# A helical minibinder against a pRiA4b Orf3-like protein

A phenylalanine on a loop near the target's C-terminus marked one end of the binding site, which stretched across a nonpolar strand surface to loops bearing methionines, aromatics and acids. The target was a plasmid pRiA4b Orf3-like domain-containing protein from Bacteroidota, and the binder had 78 residues and contacted it through two helices. All structures and binding effects described here came from computation rather than experiment.

Target sequence: MTYKIRVILDNDNDEDVFKDFEVSKNINLIKFHEYIKKEFNLQGSEMASFYSVNKNWETLIEYTLVPFDDNCVPMERLSLHEILNNNESSILYVYDFMNMWTFFIELLHETSKKENESHISIIFSRGNVPKIAPKKRFTNDDENILSNDFNI

Starting binder: PPKKPKTPEQIAREKLLGEMLEEMEEMKQEVQKIVAEMRAAGKSEEEVGAYLFEQTKIHYDMYLPFLKLYMQRKRDNQ

Here is the predicted structure of the unmutated complex.
């Protein structure tokens, strides 16, 4: 059984950047992380996590590459379907907590196609992955403050 | 073009998100400056790595509250 998924770079107010993957629902989360890192050309050996948002978007469940303490859920013990499935069809992936490379991952649909447990491949790509992590933009005031400094 | 007015809660959340992001960006720039200084002074990559690990822990403690608010904003803008 495989999933068709969309991995979308959070590139707020900039061009759409996403890739669609066909992936075994049984792929280990560390291998899934490694493939995302490779396909989006993410540099270094930084920390990373997947996040599930439970009901009401008030609590994040974190699945870490390298756990900081005993309360962390390590990626190494989990398969993709345990965090992304019909009940939890959207998750987050963050690479490099300082630069905050942020990706939305959406389950598009499940297929009956039989593949090995490590199967993952790209179906489709849109946009150019930037070399520098996109800045988060959610207020006009930050941009207006900079413009006013130079226009007044 | 006509704009949907933001509620007082949306305005407050965006202000808090901006303040948190500004603080995280300032910390990142200071970390980058210190790492460059450490390398210029001939510090080992082990020493640089230990410094970076401690700074990543501080960012992590700030990042989770930021992420929760950021996701709430994304949901509300749907």
């Amino acid at each position: 059984m495989t999933y068709k998924i969309r991995v979308i770079l959070d590139n707020d107010n900039d061009e759409d950047v996403f890739k669609d993957f066909e992936v075994s629902k049984n792929i280990n989360l560390i291998k899934f992380h490694e493939y995302i890192k490779k396909e989006f050309n993410l540099q270094g050996s930084e920390m990373a996590s997947f996040y599930s948002v439970n009901k009401n978007w008030e609590t994040l469940i974190e699945y870490t590459l390298v756990p900081f303490d005993d309360n962390c859920v390590p990626m190494e013990r989990l398969s993709l379907h345990e965090i992304l499935n019909n009940n939890e069809s959207s998750i987050l992936y963050v690479y490099d907590f300082m630069n905050m490379w942020t990706f939305f991952i959406e389950l598009l649909h499940e297929t009956s196609k039989k593949e090995n447990e490590s199967h993952i491949s790209i179906i489709f790509s849109r946009g150019n992955v930037p070399k520098i992590a996109p800045k988060k933009r959610f207020t006009n005031d930050d941009e207006n403050i900079l413009s006013n400094d130079f226009n007044i | 073009p006509p704009k949907k007015p933001k509620t007082p809660e949306q305005i407050a959340r965006e202000k808090l998100l901006g303040e948190m992001l500004e603080e995280m960006e300032e910390m990142k720039q200071e970390v980058q400056k210190i790492v460059a200084e450490m390398r210029a002074a001939g510090k080992s990559e082990e020493e640089v790595g230990a410094y970076l690990f401690e700074q990543t822990k501080i960012h992590y403690d700030m990042y989770l509250p930021f992420l929760k608010l950021y996701m709430q904003r994304k949901r509300d803008n749907q």

Each step mutated the running best, initially the starting binder, and was compared with it.

## The Phe138 loop and the strand surface

Step 1, L17K/M71I, ranked worse. Binder Leu17 in helix 1 had rested on target Phe138, and Met71 in helix 2 on target Trp57, Leu92 and Phe104. The variant had no reliable pose. A shorter, branched isoleucine may have fitted that patch poorly, but the mutations were not separated.

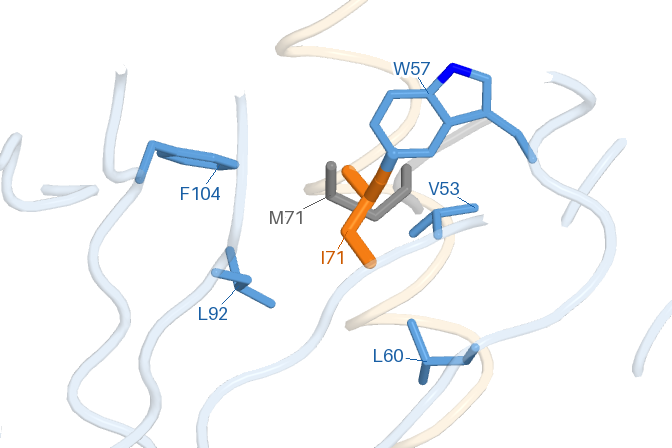
M71I near target Trp57, Leu92 and Phe104, with the old side chain gray, the new one orange and target residues blue. Dashes in these pictures mark polar contacts in a single prediction; the discussion ignores those that don't recur across predictions.

In step 2, L17I left the modelled interaction about the same. Isoleucine lay against target Phe138 as leucine had, suggesting that the ring accepted either shape.

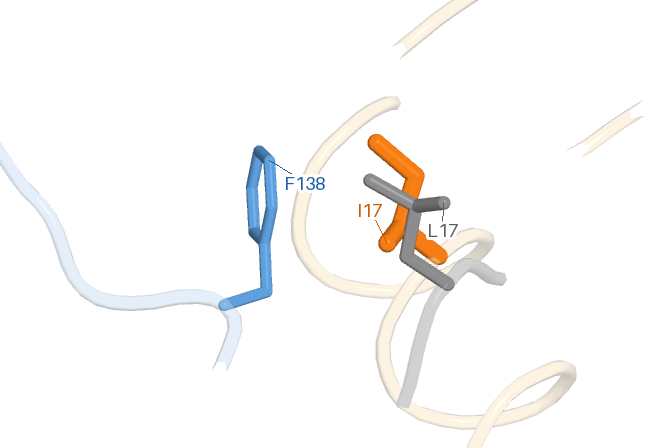
L17I beside target Phe138.

The predicted effect of L67A/Y70T, step 3, was negative. In helix 2, Leu67 had covered target Tyr51, Leu60 and Leu92, while Tyr70 had hydrogen-bonded to target Asp10 and touched Lys136 and Phe138. No dependable pose emerged, perhaps because shrinking both side chains removed too much contact surface.

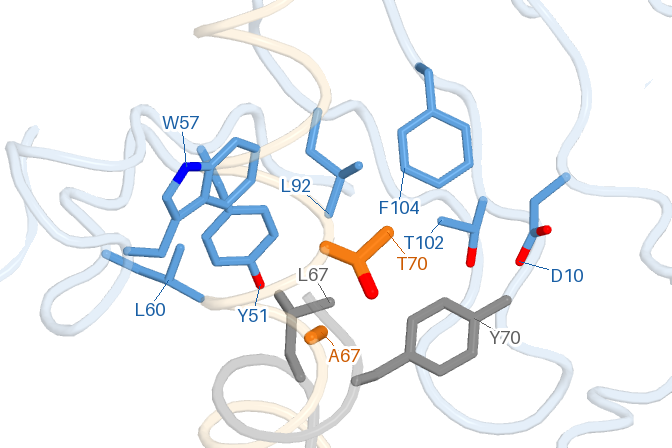
L67A/Y70T laid onto the earlier pose, with target Asp10, Tyr51, Leu60 and Leu92.

## Helix 2 and the loops around it

Step 4, Q55V, ranked about level. Both glutamine and valine only grazed target Met98, so this helix 2 position probably had little to offer either way.

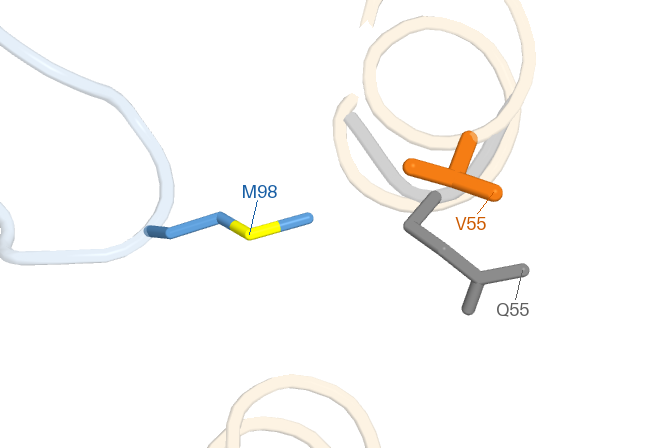
Q55V near target Met98.

Y60D in step 5 had a roughly neutral predicted effect. Binder Tyr60 had hydrogen-bonded to target Glu62 and lain against Phe68 and Phe97. Aspartate kept the Phe68 contact but put a negative charge near Glu62. The contacts did not explain why this cost so little.

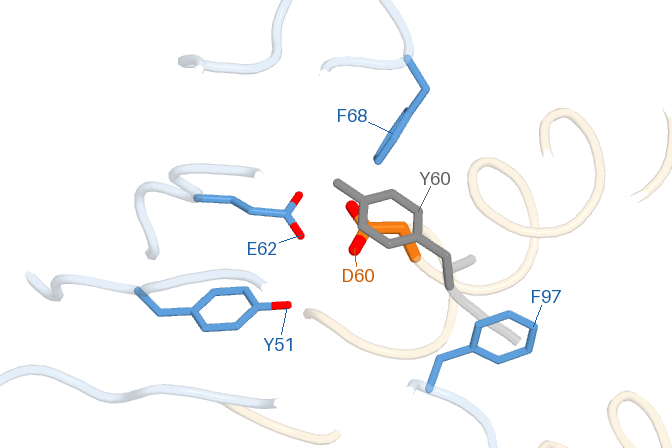
Y60D among target Glu62, Phe68 and Phe97.

With F66V, step 6, the ranking hardly moved. Binder Phe66 had touched target Lys136 and Phe138, whereas valine made no lasting contact. The ring seemed dispensable, possibly because helix 1 also covered that loop.

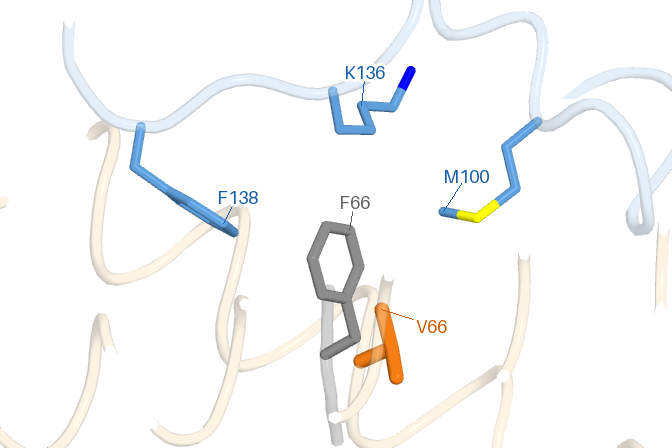
F66V near target Lys136 and Phe138.

## Helix 1 and its neighbours across the site

Step 7, E14F/V31W, made the modelled interaction neither stronger nor weaker. Binder Glu14 had leaned on target Phe138, which the new phenylalanine only brushed, and Trp31 took over valine's contact with target Met98. The pose shifted, bringing the binder's N-terminal region onto target Ile145 and Asp149 while binder Lys28 lost its hydrogen bond to target Asn99. Gains and losses may have cancelled.

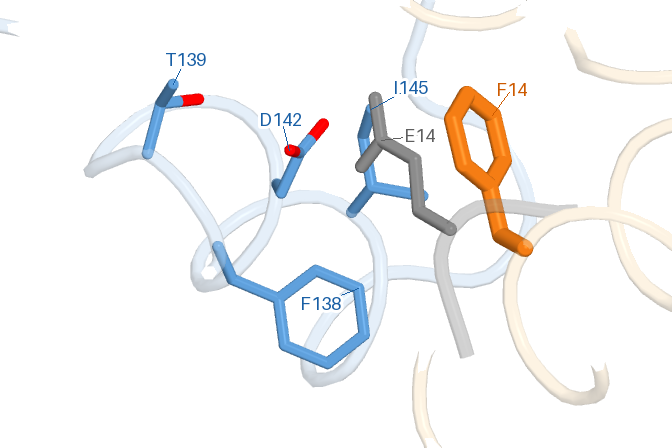
E14F with target Phe138, Asp142 and Ile145.

L17E/Y63F, step 8, also ranked about the same. Binder Glu17 still lay on target Phe138, presumably through its methylene groups. In a shifted pose, binder Phe63 kept tyrosine's contacts with target Val94 and Met100 and added Phe97. Neither a nonpolar residue at 17 nor the hydroxyl at 63 appeared essential.

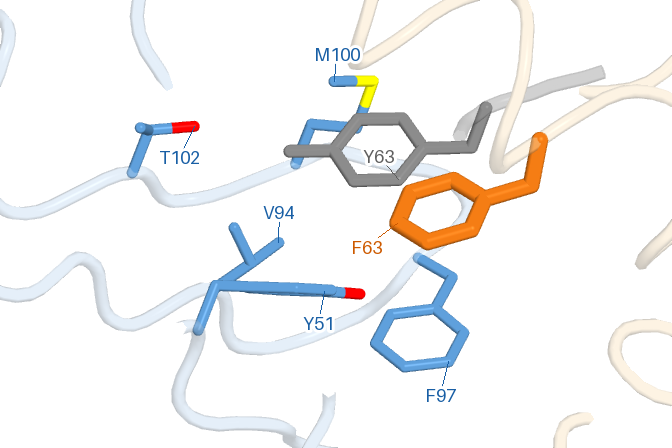
Y63F among target Val94, Phe97 and Met100.

The modelled interaction got weaker in step 9 with L17H/L67A. No trustworthy pose replaced the one in which binder Leu17 met target Phe138 and Leu67 covered the strand surface. L67A had now appeared in two weaker variants while position 17 had tolerated other mutations. This cast suspicion on the alanine, though it was never tried alone.

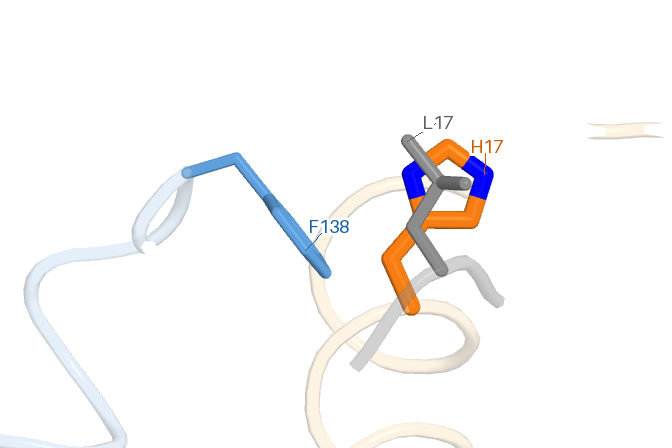
L17H laid onto the earlier pose beside target Phe138.

Step 10, G18A/R73D, ranked better and became the running best. In helix 1, Gly18 had scarcely reached target Phe138, and alanine's methyl group now sat against it. In helix 2, Asp73 kept arginine's contact with that ring but gave up its salt bridge to target Asp12. Alanine's added contact and greater helix propensity offered a plausible explanation, but neither mutation was isolated.

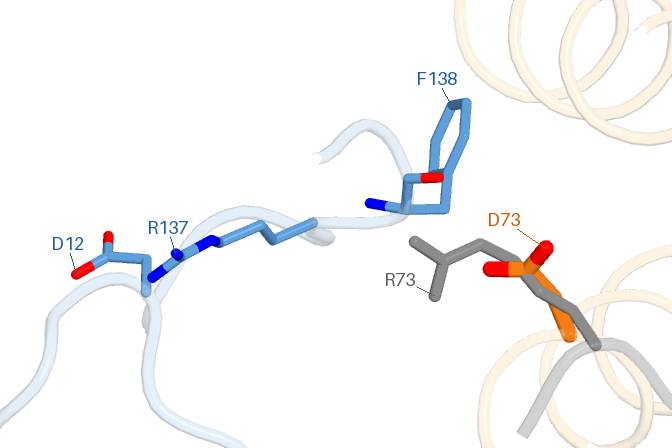
R73D with target Asp12 and Phe138.

## The acidic and aromatic patch at Glu62

F53M/Y60R in step 11 had a large positive predicted effect, and both mutations were carried forward. Binder position 53 in helix 2 exchanged phenylalanine's contact with target Phe68 for methionine's with Met47. Arg60 kept tyrosine's contacts with target Phe68 and Phe97 and formed salt bridges with Glu62 and Asp69. Arginine's long stem and flat, charged tip seemed well suited to a patch mixing rings and acids. Nearby, binder Tyr63 gained a hydrogen bond to target Thr102.

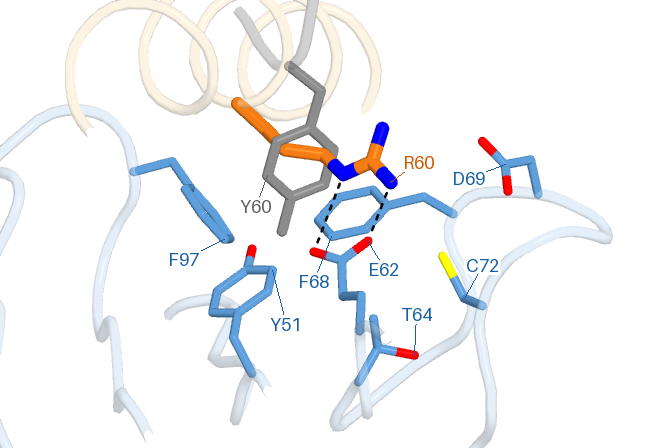
Y60R among target Glu62, Phe68, Asp69 and Phe97.

Step 12 reverted one of the pair with R60Y, and the design ranked worse. Tyrosine offered target Glu62 a hydrogen bond in place of the salt bridge and no longer engaged Asp69 or Phe97. Since binder Met53 stayed, this isolated a benefit from arginine, leaving methionine's own contribution uncertain.

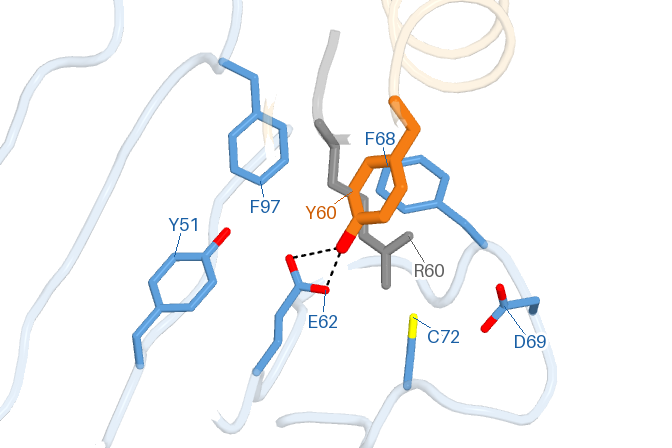
R60Y with target Glu62, Phe68, Asp69 and Phe97.

## The strand surface beside Trp57

L67W made the modelled interaction stronger in step 13 and joined the running best. Binder Leu67 had by then touched only target Leu92. Tryptophan kept that contact, extended to Asp10, Thr102 and Phe104, and hydrogen-bonded to the backbone of Trp57. The indole apparently filled space that leucine left open, with its NH finding a polar partner at the edge.

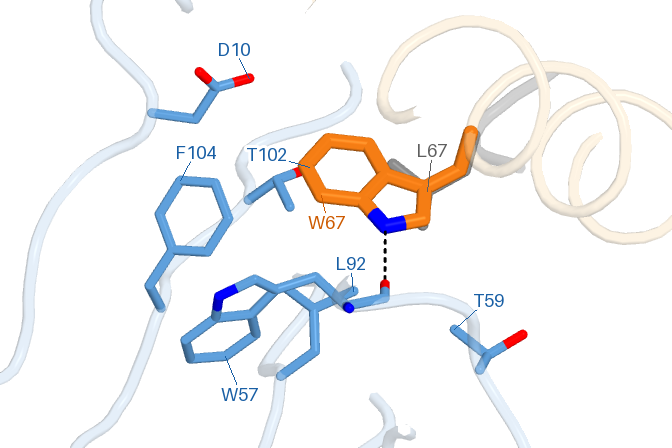
L67W among target Asp10, Trp57, Leu92, Thr102 and Phe104.

## Polar and aromatic contacts along helix 2

Step 14, R60Q, had a negative predicted effect. Glutamine still touched target Phe68 and Phe97, but the salt bridge to Glu62 became a hydrogen bond, and binder Tyr70 lost its bond to target Asp10. Together with the tyrosine reversion, this pointed to positive charge as arginine's advantage.

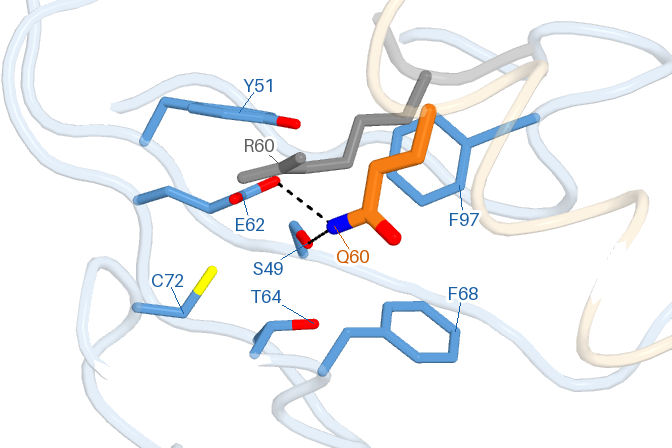
R60Q with target Glu62, Phe68 and Phe97.

R60Q/R75E, step 15, ranked worse too. Binder Gln60 hydrogen-bonded to target Tyr51 and Glu62 and left Phe68. Arg75, late in helix 2, had formed a salt bridge with target Glu58 and a hydrogen bond to the Asn56 backbone, whereas glutamate merely skimmed Asn56. Because R60Q alone already ranked worse, the cost of R75E remained unclear.

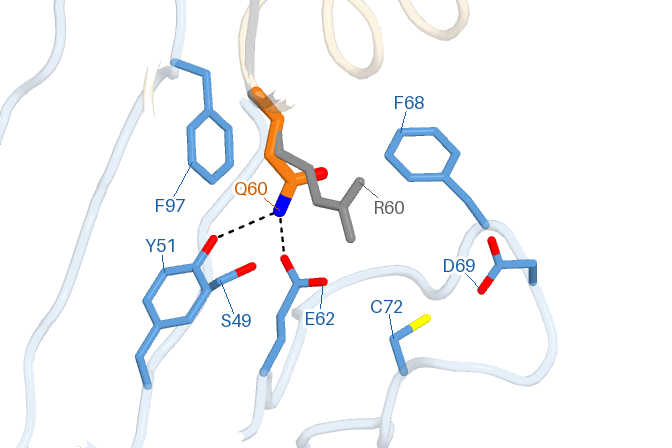
R60Q with target Tyr51, Glu62, Phe68 and Phe97.

In step 16, Y63E left the modelled interaction essentially unchanged, and the running best stayed. Glutamate retained tyrosine's contacts with target Phe97 and Met100 but lost Val94, Lys136 and the hydrogen bond to Thr102. The pose shifted, and a new hydrogen bond from binder His59 to the target Phe97 backbone may have helped compensate.

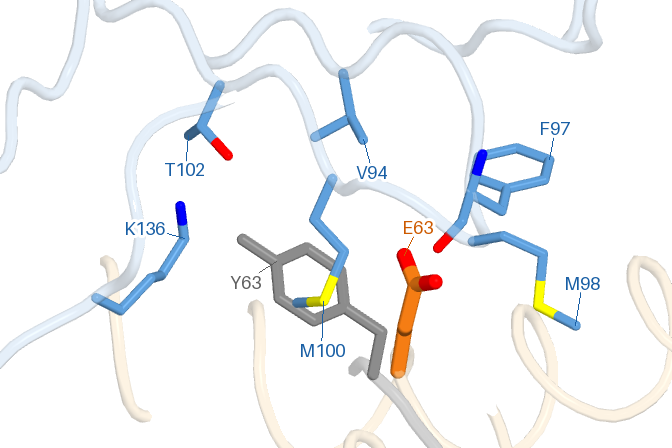
Y63E among target Val94, Phe97, Met100, Thr102 and Lys136.

## The whole interface

The best design was that of step 13, carrying G18A/F53M/Y60R/L67W/R73D. It ranked far better than the start, and its interface was predicted with confidence.

Final binder: PPKKPKTPEQIAREKLLAEMLEEMEEMKQEVQKIVAEMRAAGKSEEEVGAYLMEQTKIHRDMYLPFWKLYMQDKRDNQ

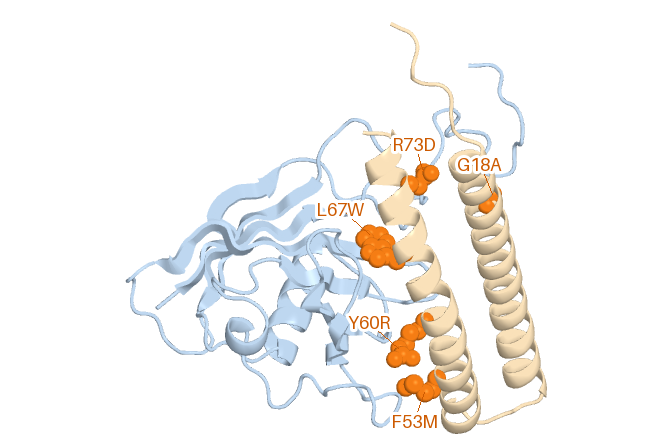
The final complex, with the target pale blue, the binder pale orange and side chains that differ from the start as orange spheres.

The predictions favored two helix 2 residues most clearly. Binder position 60 did best with a long, positive side chain that paired with target Glu62 while lying on Phe68 and Phe97. Position 67 did best with a large aromatic that covered target Leu92 and Phe104 and donated a hydrogen bond to the Trp57 backbone.

Around them, the favored design placed binder Ala18 and Leu21 on target Phe138, Met53 on target Met47 and Phe68, and Met71 on target Trp57 and Phe104. Binder Tyr70 and Lys74 met target Asp10, and Arg75 met target Glu58. These residues were never assessed singly. Binder positions 55, 63 and 66 tolerated the substitutions tried, as did 17 with isoleucine or glutamate.

The predictions argued against trading Arg60 for a neutral residue and, less firmly because the evidence came from paired mutations, against shrinking position 67 or shortening the side chains at 70 and 71.